A binder for this site on a Shewanella polymer-forming cytoskeletal family protein has to satisfy two kinds of chemistry at once. Tyrosine, leucine and isoleucine side chains offer nonpolar surface to cover, while the nearby loops carry acidic and hydroxyl groups that are costly to bury without a polar partner.

Target sequence: MFKSNKKKSDITYIAKGTSITGTMYFDGDTLVGGSLQGEIHADRTVTIESDGIIDGQLRCLELKVAGIFRGKVSCEKLIITDSGNVEGEVSSTTMEIFEGGQFIGVRVKEQVSLLDEVPSLLKNTKPTANLSLETE

The binder is a nanobody (VHH), with this starting sequence: EVQLVESGGGLVKPGGSLRLSCAASGFIFSEWWMFWFRQAPGKEREFVSAINHSGNTGYADSVKGRFTISRDNAKNSLYLQMNSLRAEDTAVYYCVTYNFEDGKDLKYWGQGTLVTVSS

Computed backbone of the complex, before any changes:
């Protein structure tokens, strides 16, 4: 049965000074001003404010980083702002890094199963220096 | 220039109600997240409530069920209905806006309005 109705969800705001460790699930847009550590499963946009930190594994639709992300993220779109810092592994369809933003690590292809294969066109393009597209 | 002007603060007895307003200008109000934050004397600023561009809302646990955030995009106005007020709700309440433009996260604060809950 096909359902087309858009679900309304509460937004989540994690305030500066809040620290949460564990496995977390967010079904609405999430704005992080505090510190999250662990496994985070989000259905929509996660935005890390300038004071915010996520350390761990993140799955979301879109990740915007003005603060710090460390670890592994799987998303469709990653945006790193002029103040953003991302360290680790990124699996995303698109990545946009604004002047001043930092990415230290690797961009991996979604390939750990039949559903994670890297598009063939990416493998046929010239690799960017200091970036590796790895298939596992 | 982004401007946020709060109003509606005042002195109220415990159990009472107040409605705060924030008049916004200088940005496309309907596209931005809006917040209420508060700061009690001698404490850090704390989150109260948020409403995003789609009208989805969020609340701090301490105010859930008592406070209601709303926005009127036609009037560029943000509101906070505060019911069942307690002494610990005494604070300066700030209207805050947030968006992500041109590679920058932009956050702007109003000057605040004082709410005093006292018998």
């Amino acid at each position: 049965m096909f359902k087309s109705n858009k679900k309304k969800s509460d937004i989540t705001y994690i305030a500066k000074g809040t620290s949460i460790t564990g496995t977390m699930y967010f079904d609405g847009d999430t704005l992080v001003g505090g510190s999250l550590q662990g496994e985070i499963h989000a259905d929509r946009t996660v935005t890390i404010e300038s004071d915010g930190i996520i350390d761990g594994q993140l799955r979301c639709l879109e990740l915007k980083v003005a603060g710090i992300f460390r670890g592994k993220v799987s998303c469709e779109k990653l945006i790193i702002t002029d103040s953003g810092n991302v360290e680790g592994e990124v699996s995303s369809t698109t990545m946009e890094i604004f002047e001043g933003g930092q990415f230290i690590g690797v961009r991996v292809k979604e390939q750990v199963s039949l559903l994670d294969e890297v598009p063939s066109l990416l493998k046929n393009t010239k690799p960017t220096a200091n970036l590796s597209l790895e298939t596992e | 220039e982004v401007q946020l002007v709060e109003s509606g603060g005042g002195l109220v007895k415990p159990g009472g109600s107040l409605r705060l307003s924030c008049a916004a200008s200088g940005f496309i109000f309907s596209e931005w997240w809006m917040f209420w934050f508060r700061q009690a004397p001698g404490k850090e600023r704390e989150f109260v409530s948020a409403i995003n561009h789609s009208g989805n809302t969020g609340y701090a646990d301490s105010v859930k069920g008592r406070f209601t955030i709303s926005r009127d995009n036609a009037k560029n106005s943000l509101y906070l209905q505060m019911n069942s007020l307690r002494a610990e709700d005494t604070a300066v309440y700030y209207c805050v806006t947030y968006n992500f433009e041109d590679g920058k996260d932009l956050k702007y604060w109003g000057q605040g309005t004082l709410v005093t809950v006292s018998s």

All structures and binding outcomes here are computed by a model, and none is measured experimentally. Residues are numbered sequentially along each chain, not by an antibody scheme.

At the start, binder W33, F35, F37 and F47 cover target I11, Y13 and L31 between them. CDR2 lies along target S9 and I11, while CDR3 reaches target E49, S50, K64, T81 and D82. Each step is made on the running best and compared with it.

## Step 1: D105→E

With D105→E in CDR3, predicted affinity increases. The aspartate hydrogen-bonds to target S50 and rests against A66. Glutamate keeps both contacts, adds a hydrogen bond to the S50 backbone and packs against target E49 and S50. Its extra reach seems to outweigh the like charge of E49. Binder F100 also trades target I79 for T47 and A66. E105 is carried forward.

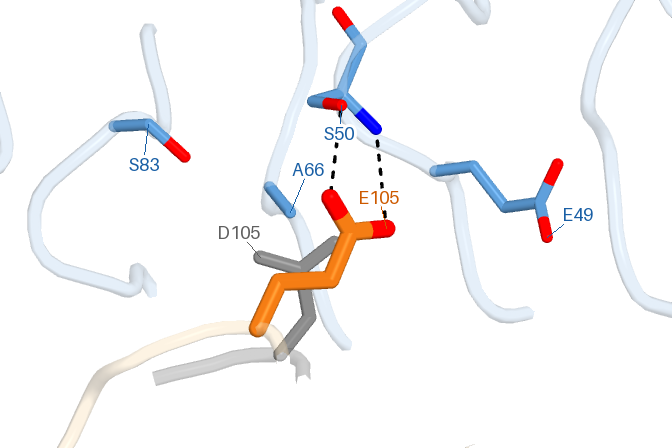
D105→E, with the old side chain in gray, the new one in orange, and target E49, S50, A66 and S83 in blue. Throughout, dashed lines are the polar contacts of just the one model drawn; some don't hold up in repeat predictions, and the text doesn't count them.

## Step 2: F35→R + D102→Y

Computed binding goes down sharply with F35→R + D102→Y, and the complex cannot be modelled reliably. In CDR1, F35 lies against target Y13 and L31, whereas D102 in CDR3 only grazes target F98. Putting a charge on the nonpolar patch is the likelier cause, though the two replacements are not separated.

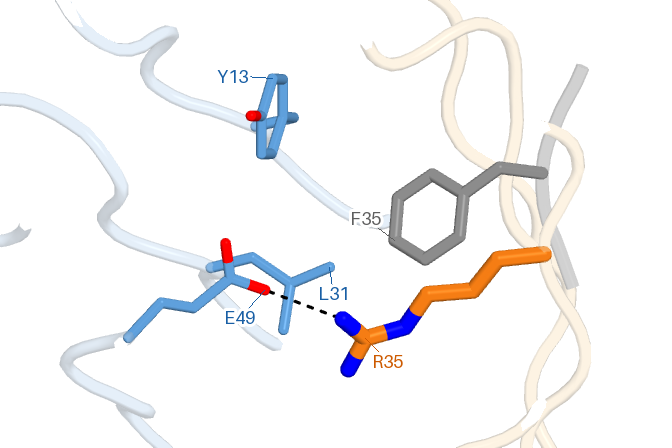
F35→R beside target Y13, L31 and E49.

## Step 3: A50→R

The CDR2 replacement A50→R is far inferior by the score. Alanine just brushes target I11, and the arginine variant has no dependable placement on the target. A long, charged side chain probably cannot be accommodated beside this hydrophobic residue.

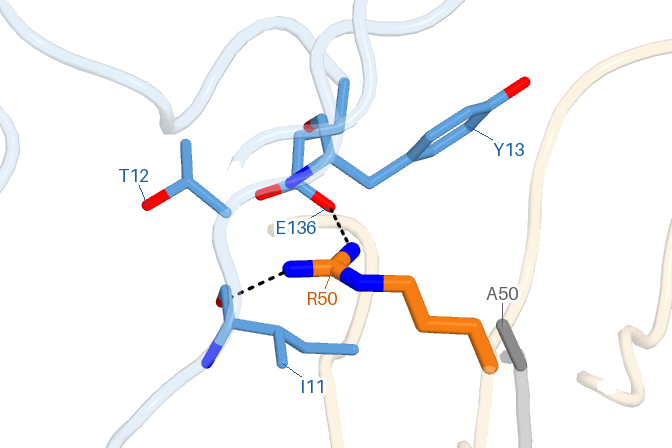
A50→R with target I11, T12 and Y13.

## Step 4: A50→V + N52→F

Predicted affinity decreases greatly with A50→V + N52→F in CDR2, and the binding arrangement becomes uncertain. Unlike the marginal A50, binder N52 sits against target I11 and hydrogen-bonds to D29. Phenylalanine cannot make that bond and adds bulk, a plausible cause, although valine may contribute.

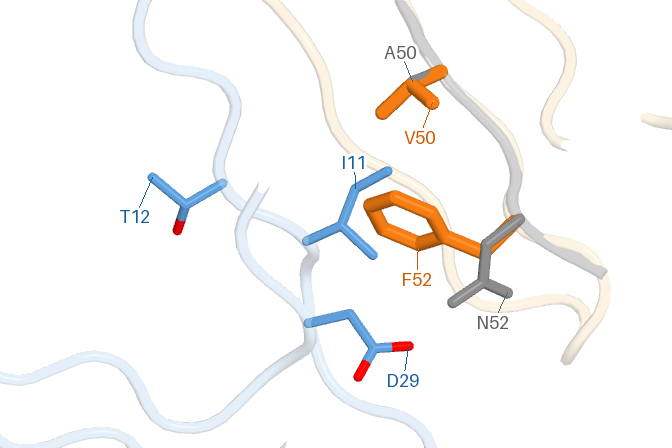
A50→V + N52→F laid onto the earlier design's pose, with target I11, T12 and D29.

## Step 5: K107→H

After K107→H in CDR3, computed binding goes down. Lysine forms a salt bridge with target E49, which the shorter, mostly neutral histidine hardly reaches. The lost charge pair probably explains the drop.

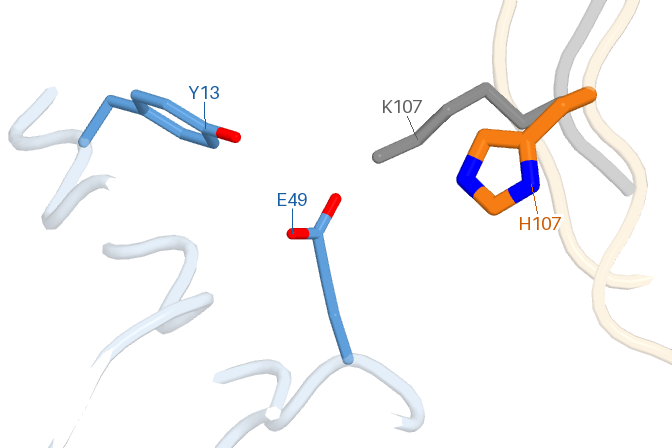
K107→H near target Y13 and E49.

## Step 6: F35→Y

F35→Y is inferior by the score. The CDR1 ring stays on target L31 but loses target Y13. Tyrosine differs only by a hydroxyl, which suggests that a polar tip is poorly suited to this spot.

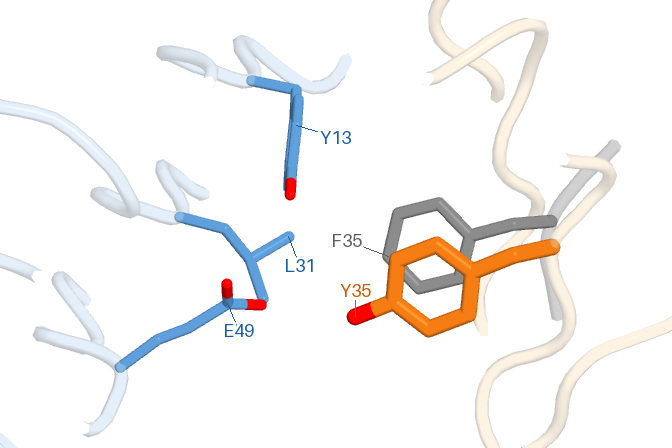
F35→Y with target Y13, L31 and E49.

## Step 7: K107→S

With K107→S, predicted affinity decreases. The salt bridge to target E49 disappears, and serine finds no lasting contact in its place. Together with histidine, this points to a need for length and positive charge here.

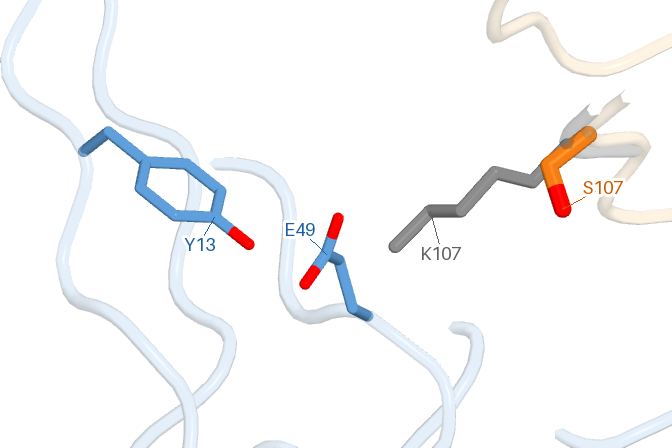
K107→S alongside target Y13 and E49.

## Step 8: E105→Y

Computed binding goes down with E105→Y. Tyrosine still meets target E49 and A66 and even hydrogen-bonds to E49, but it gives up the bonds to target S50. Binder F35 also loses target Y13. Relieving the like-charge pairing apparently does not repay these losses.

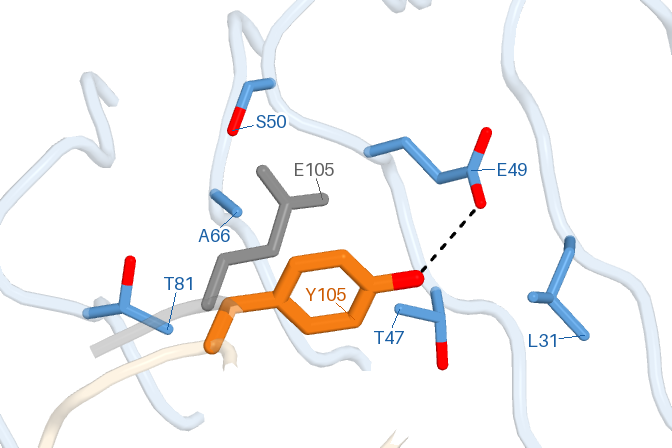
E105→Y among target L31, T47, E49, S50, A66 and T81.

## Step 9: F100→I

Predicted affinity increases greatly with F100→I in CDR3. Phenylalanine touches target T47, K64, A66 and T81, while isoleucine keeps only K64 and T81, so the contacts alone do not explain the gain. A smaller, branched side chain may let the loop settle more comfortably. I100 joins the running best.

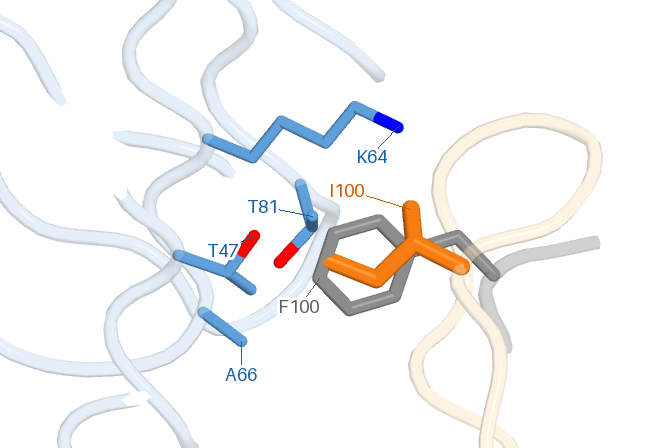
F100→I with target T47, K64, A66 and T81.

## Step 10: S54→D + E101→V

The pair S54→D + E101→V is superior by the score, and both are kept. Neither original residue has a steady target contact. Afterwards, V101 in CDR3 still has none, and D54 in CDR2 sits near the like charge of target D29. These contacts offer no explanation, and neither replacement can be credited alone.

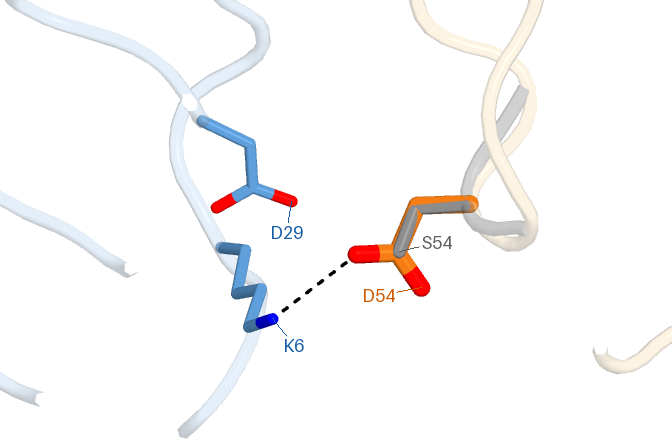
S54→D near target K6 and D29.

## Step 11: T57→I

T57→I leaves predicted affinity about unchanged, so threonine stays. Either residue joins CDR2 to target I11 by a hydrogen bond between backbones, which probably explains why the side chain matters little.

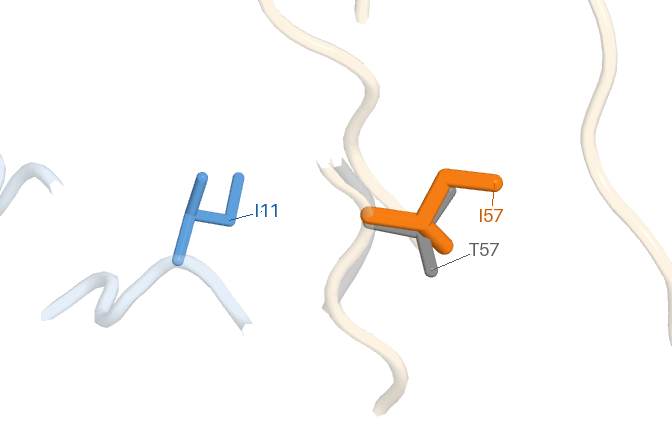
T57→I beside target I11.

## Step 12: G58→S

Computed binding holds roughly level with G58→S in CDR2. Glycine scarcely meets target I11, whereas serine packs against it and hydrogen-bonds to its backbone. The added contacts bring no clear benefit, and the running best keeps glycine.

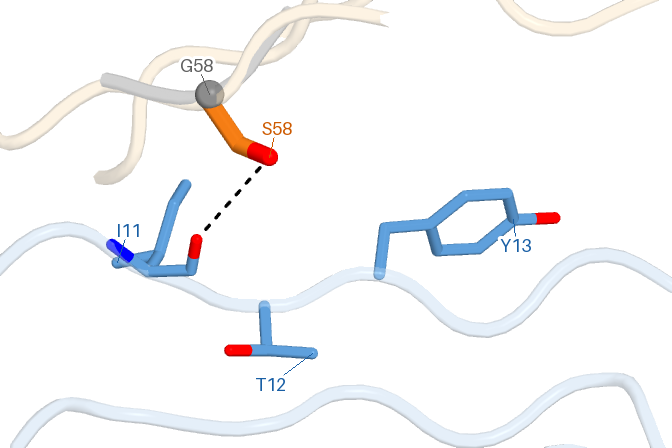
G58→S with target I11, T12 and Y13.

## Step 13: G103→S

With G103→S in CDR3, predicted affinity decreases steeply. The backbone hydrogen bond to target D82 survives, and serine adds contact with target F98, so no lost contact accounts for the fall. The loop may need a backbone shape or close approach that glycine allows.

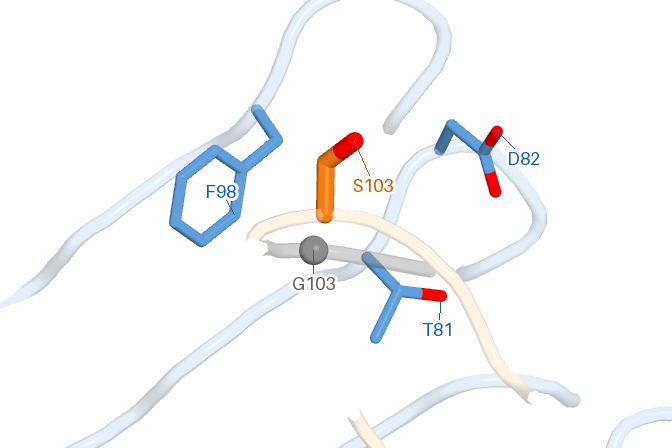
G103→S near target T81, D82 and F98.

## Step 14: F35→Y

Made on the current running best, F35→Y is far inferior by the score. This time tyrosine retains both target Y13 and L31, so losing Y13 cannot be the general explanation. A cost for burying the hydroxyl would fit both this result and step 6.

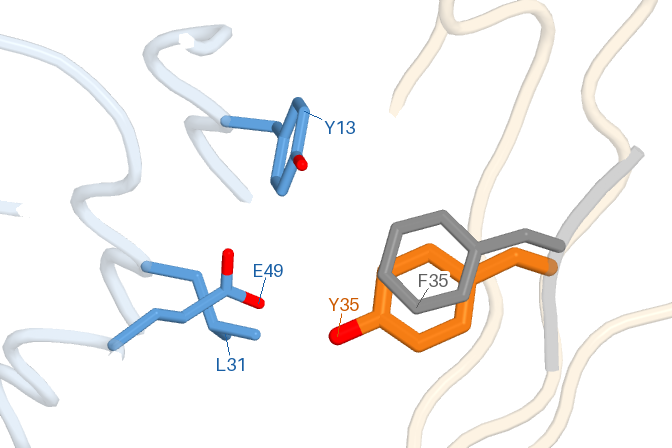
F35→Y beside target Y13, L31 and E49.

## Step 15: I51→T

I51→T in CDR2 is about equal by the score and is not adopted. Both side chains only skim target I11, so there seems to be little interface to gain or lose.

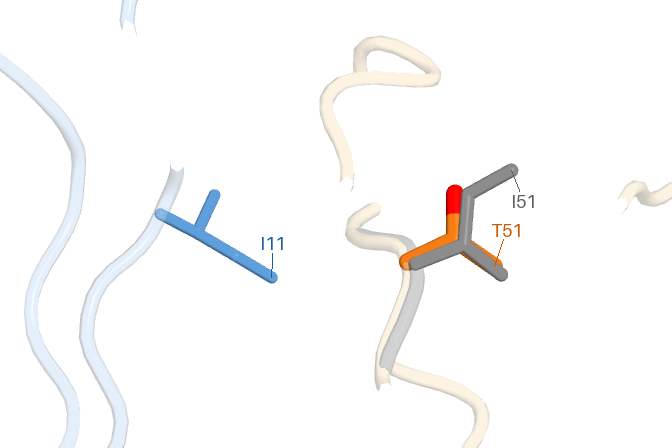
I51→T with target I11.

## Step 16: A50→I

Predicted affinity stays much the same with A50→I, and alanine remains. Isoleucine makes fuller contact with target I11, which binder N56 now touches too. Some nonpolar bulk evidently fits, suggesting that arginine's charge or length is the trouble in step 3, and N52→F the main trouble in step 4.

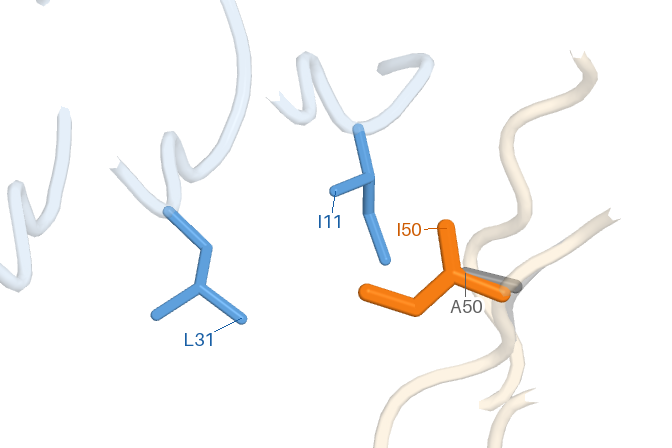
A50→I near target I11 and L31.

## Step 17: D54→Y + N56→P

Computed binding goes down with D54→Y + N56→P in CDR2. Tyrosine removes the like charge near target D29 but hardly touches it. Proline gives up asparagine's contact with target S9 and only grazes D10 and I11, while binder T57 loses its backbone bond to target I11. Proline may distort this stretch, though its effect is not isolated.

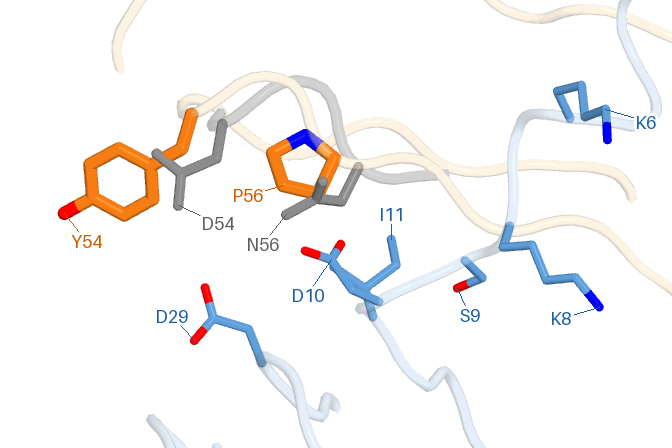
D54→Y + N56→P with target S9, D10, I11 and D29.

## Step 18: G103→T

G103→T is far inferior by the score. Like serine, threonine preserves the backbone bond to target D82 and gains contact with target F98. The matching results support the inference that this part of CDR3 tolerates a side chain poorly.

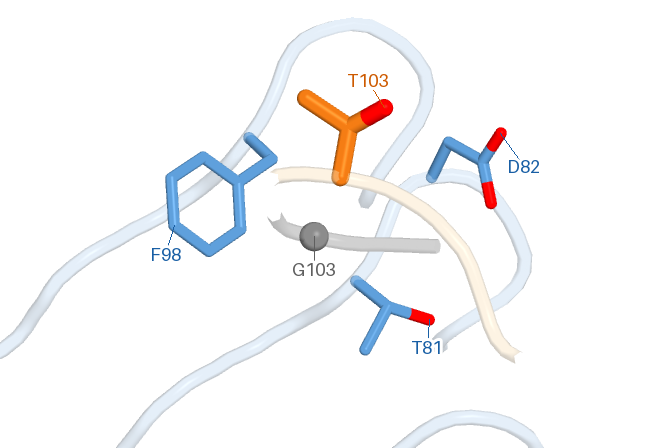
G103→T beside target T81, D82 and F98.

## The overall best and what the target wants

The best design comes from step 10 and carries S54→D + F100→I + E101→V + D105→E. Its predicted affinity is far above that of the start, and its interface is modelled with confidence.

Final sequence: EVQLVESGGGLVKPGGSLRLSCAASGFIFSEWWMFWFRQAPGKEREFVSAINHDGNTGYADSVKGRFTISRDNAKNSLYLQMNSLRAEDTAVYYCVTYNIVDGKELKYWGQGTLVTVSS

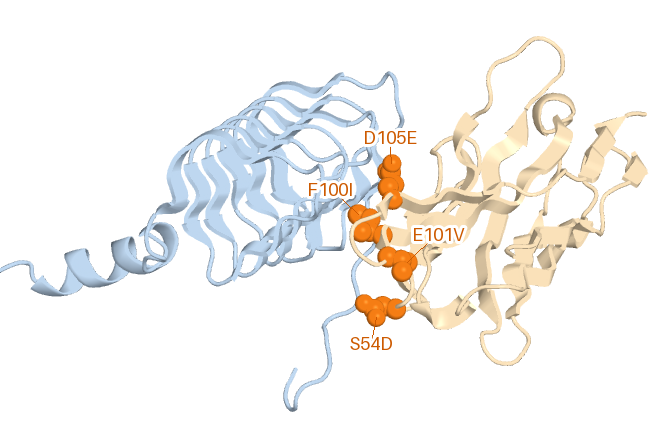
The whole final complex, with the target in pale blue, the binder in pale orange and side chains that differ from the start as orange spheres.

The predictions favor an aromatic face over target I11, Y13 and L31, supplied by binder W33, F35, F37, F47 and Y98. Only position 35 is varied among these, and it prefers phenylalanine. In CDR2, the favored designs keep N52 bonded to target D29 and the backbone of binder residue 57 paired with target I11. Binder positions 50, 51, 57 and 58 accept modest replacements without gain.

In CDR3, the predictions favor isoleucine at 100 against target K64 and T81, glycine at 103 against target D82, glutamate at 105 to reach target S50, and lysine at 107 to pair with target E49. Binder K104 also forms a salt bridge with target D82 in the final model.

On the binder, they argue against a polar group at 35, arginine at 50, even small side chains at 103, tyrosine at 105 and loss of the positive charge at 107. Phenylalanine at 52 and proline at 56 are also suspect, although each appears only in a pair.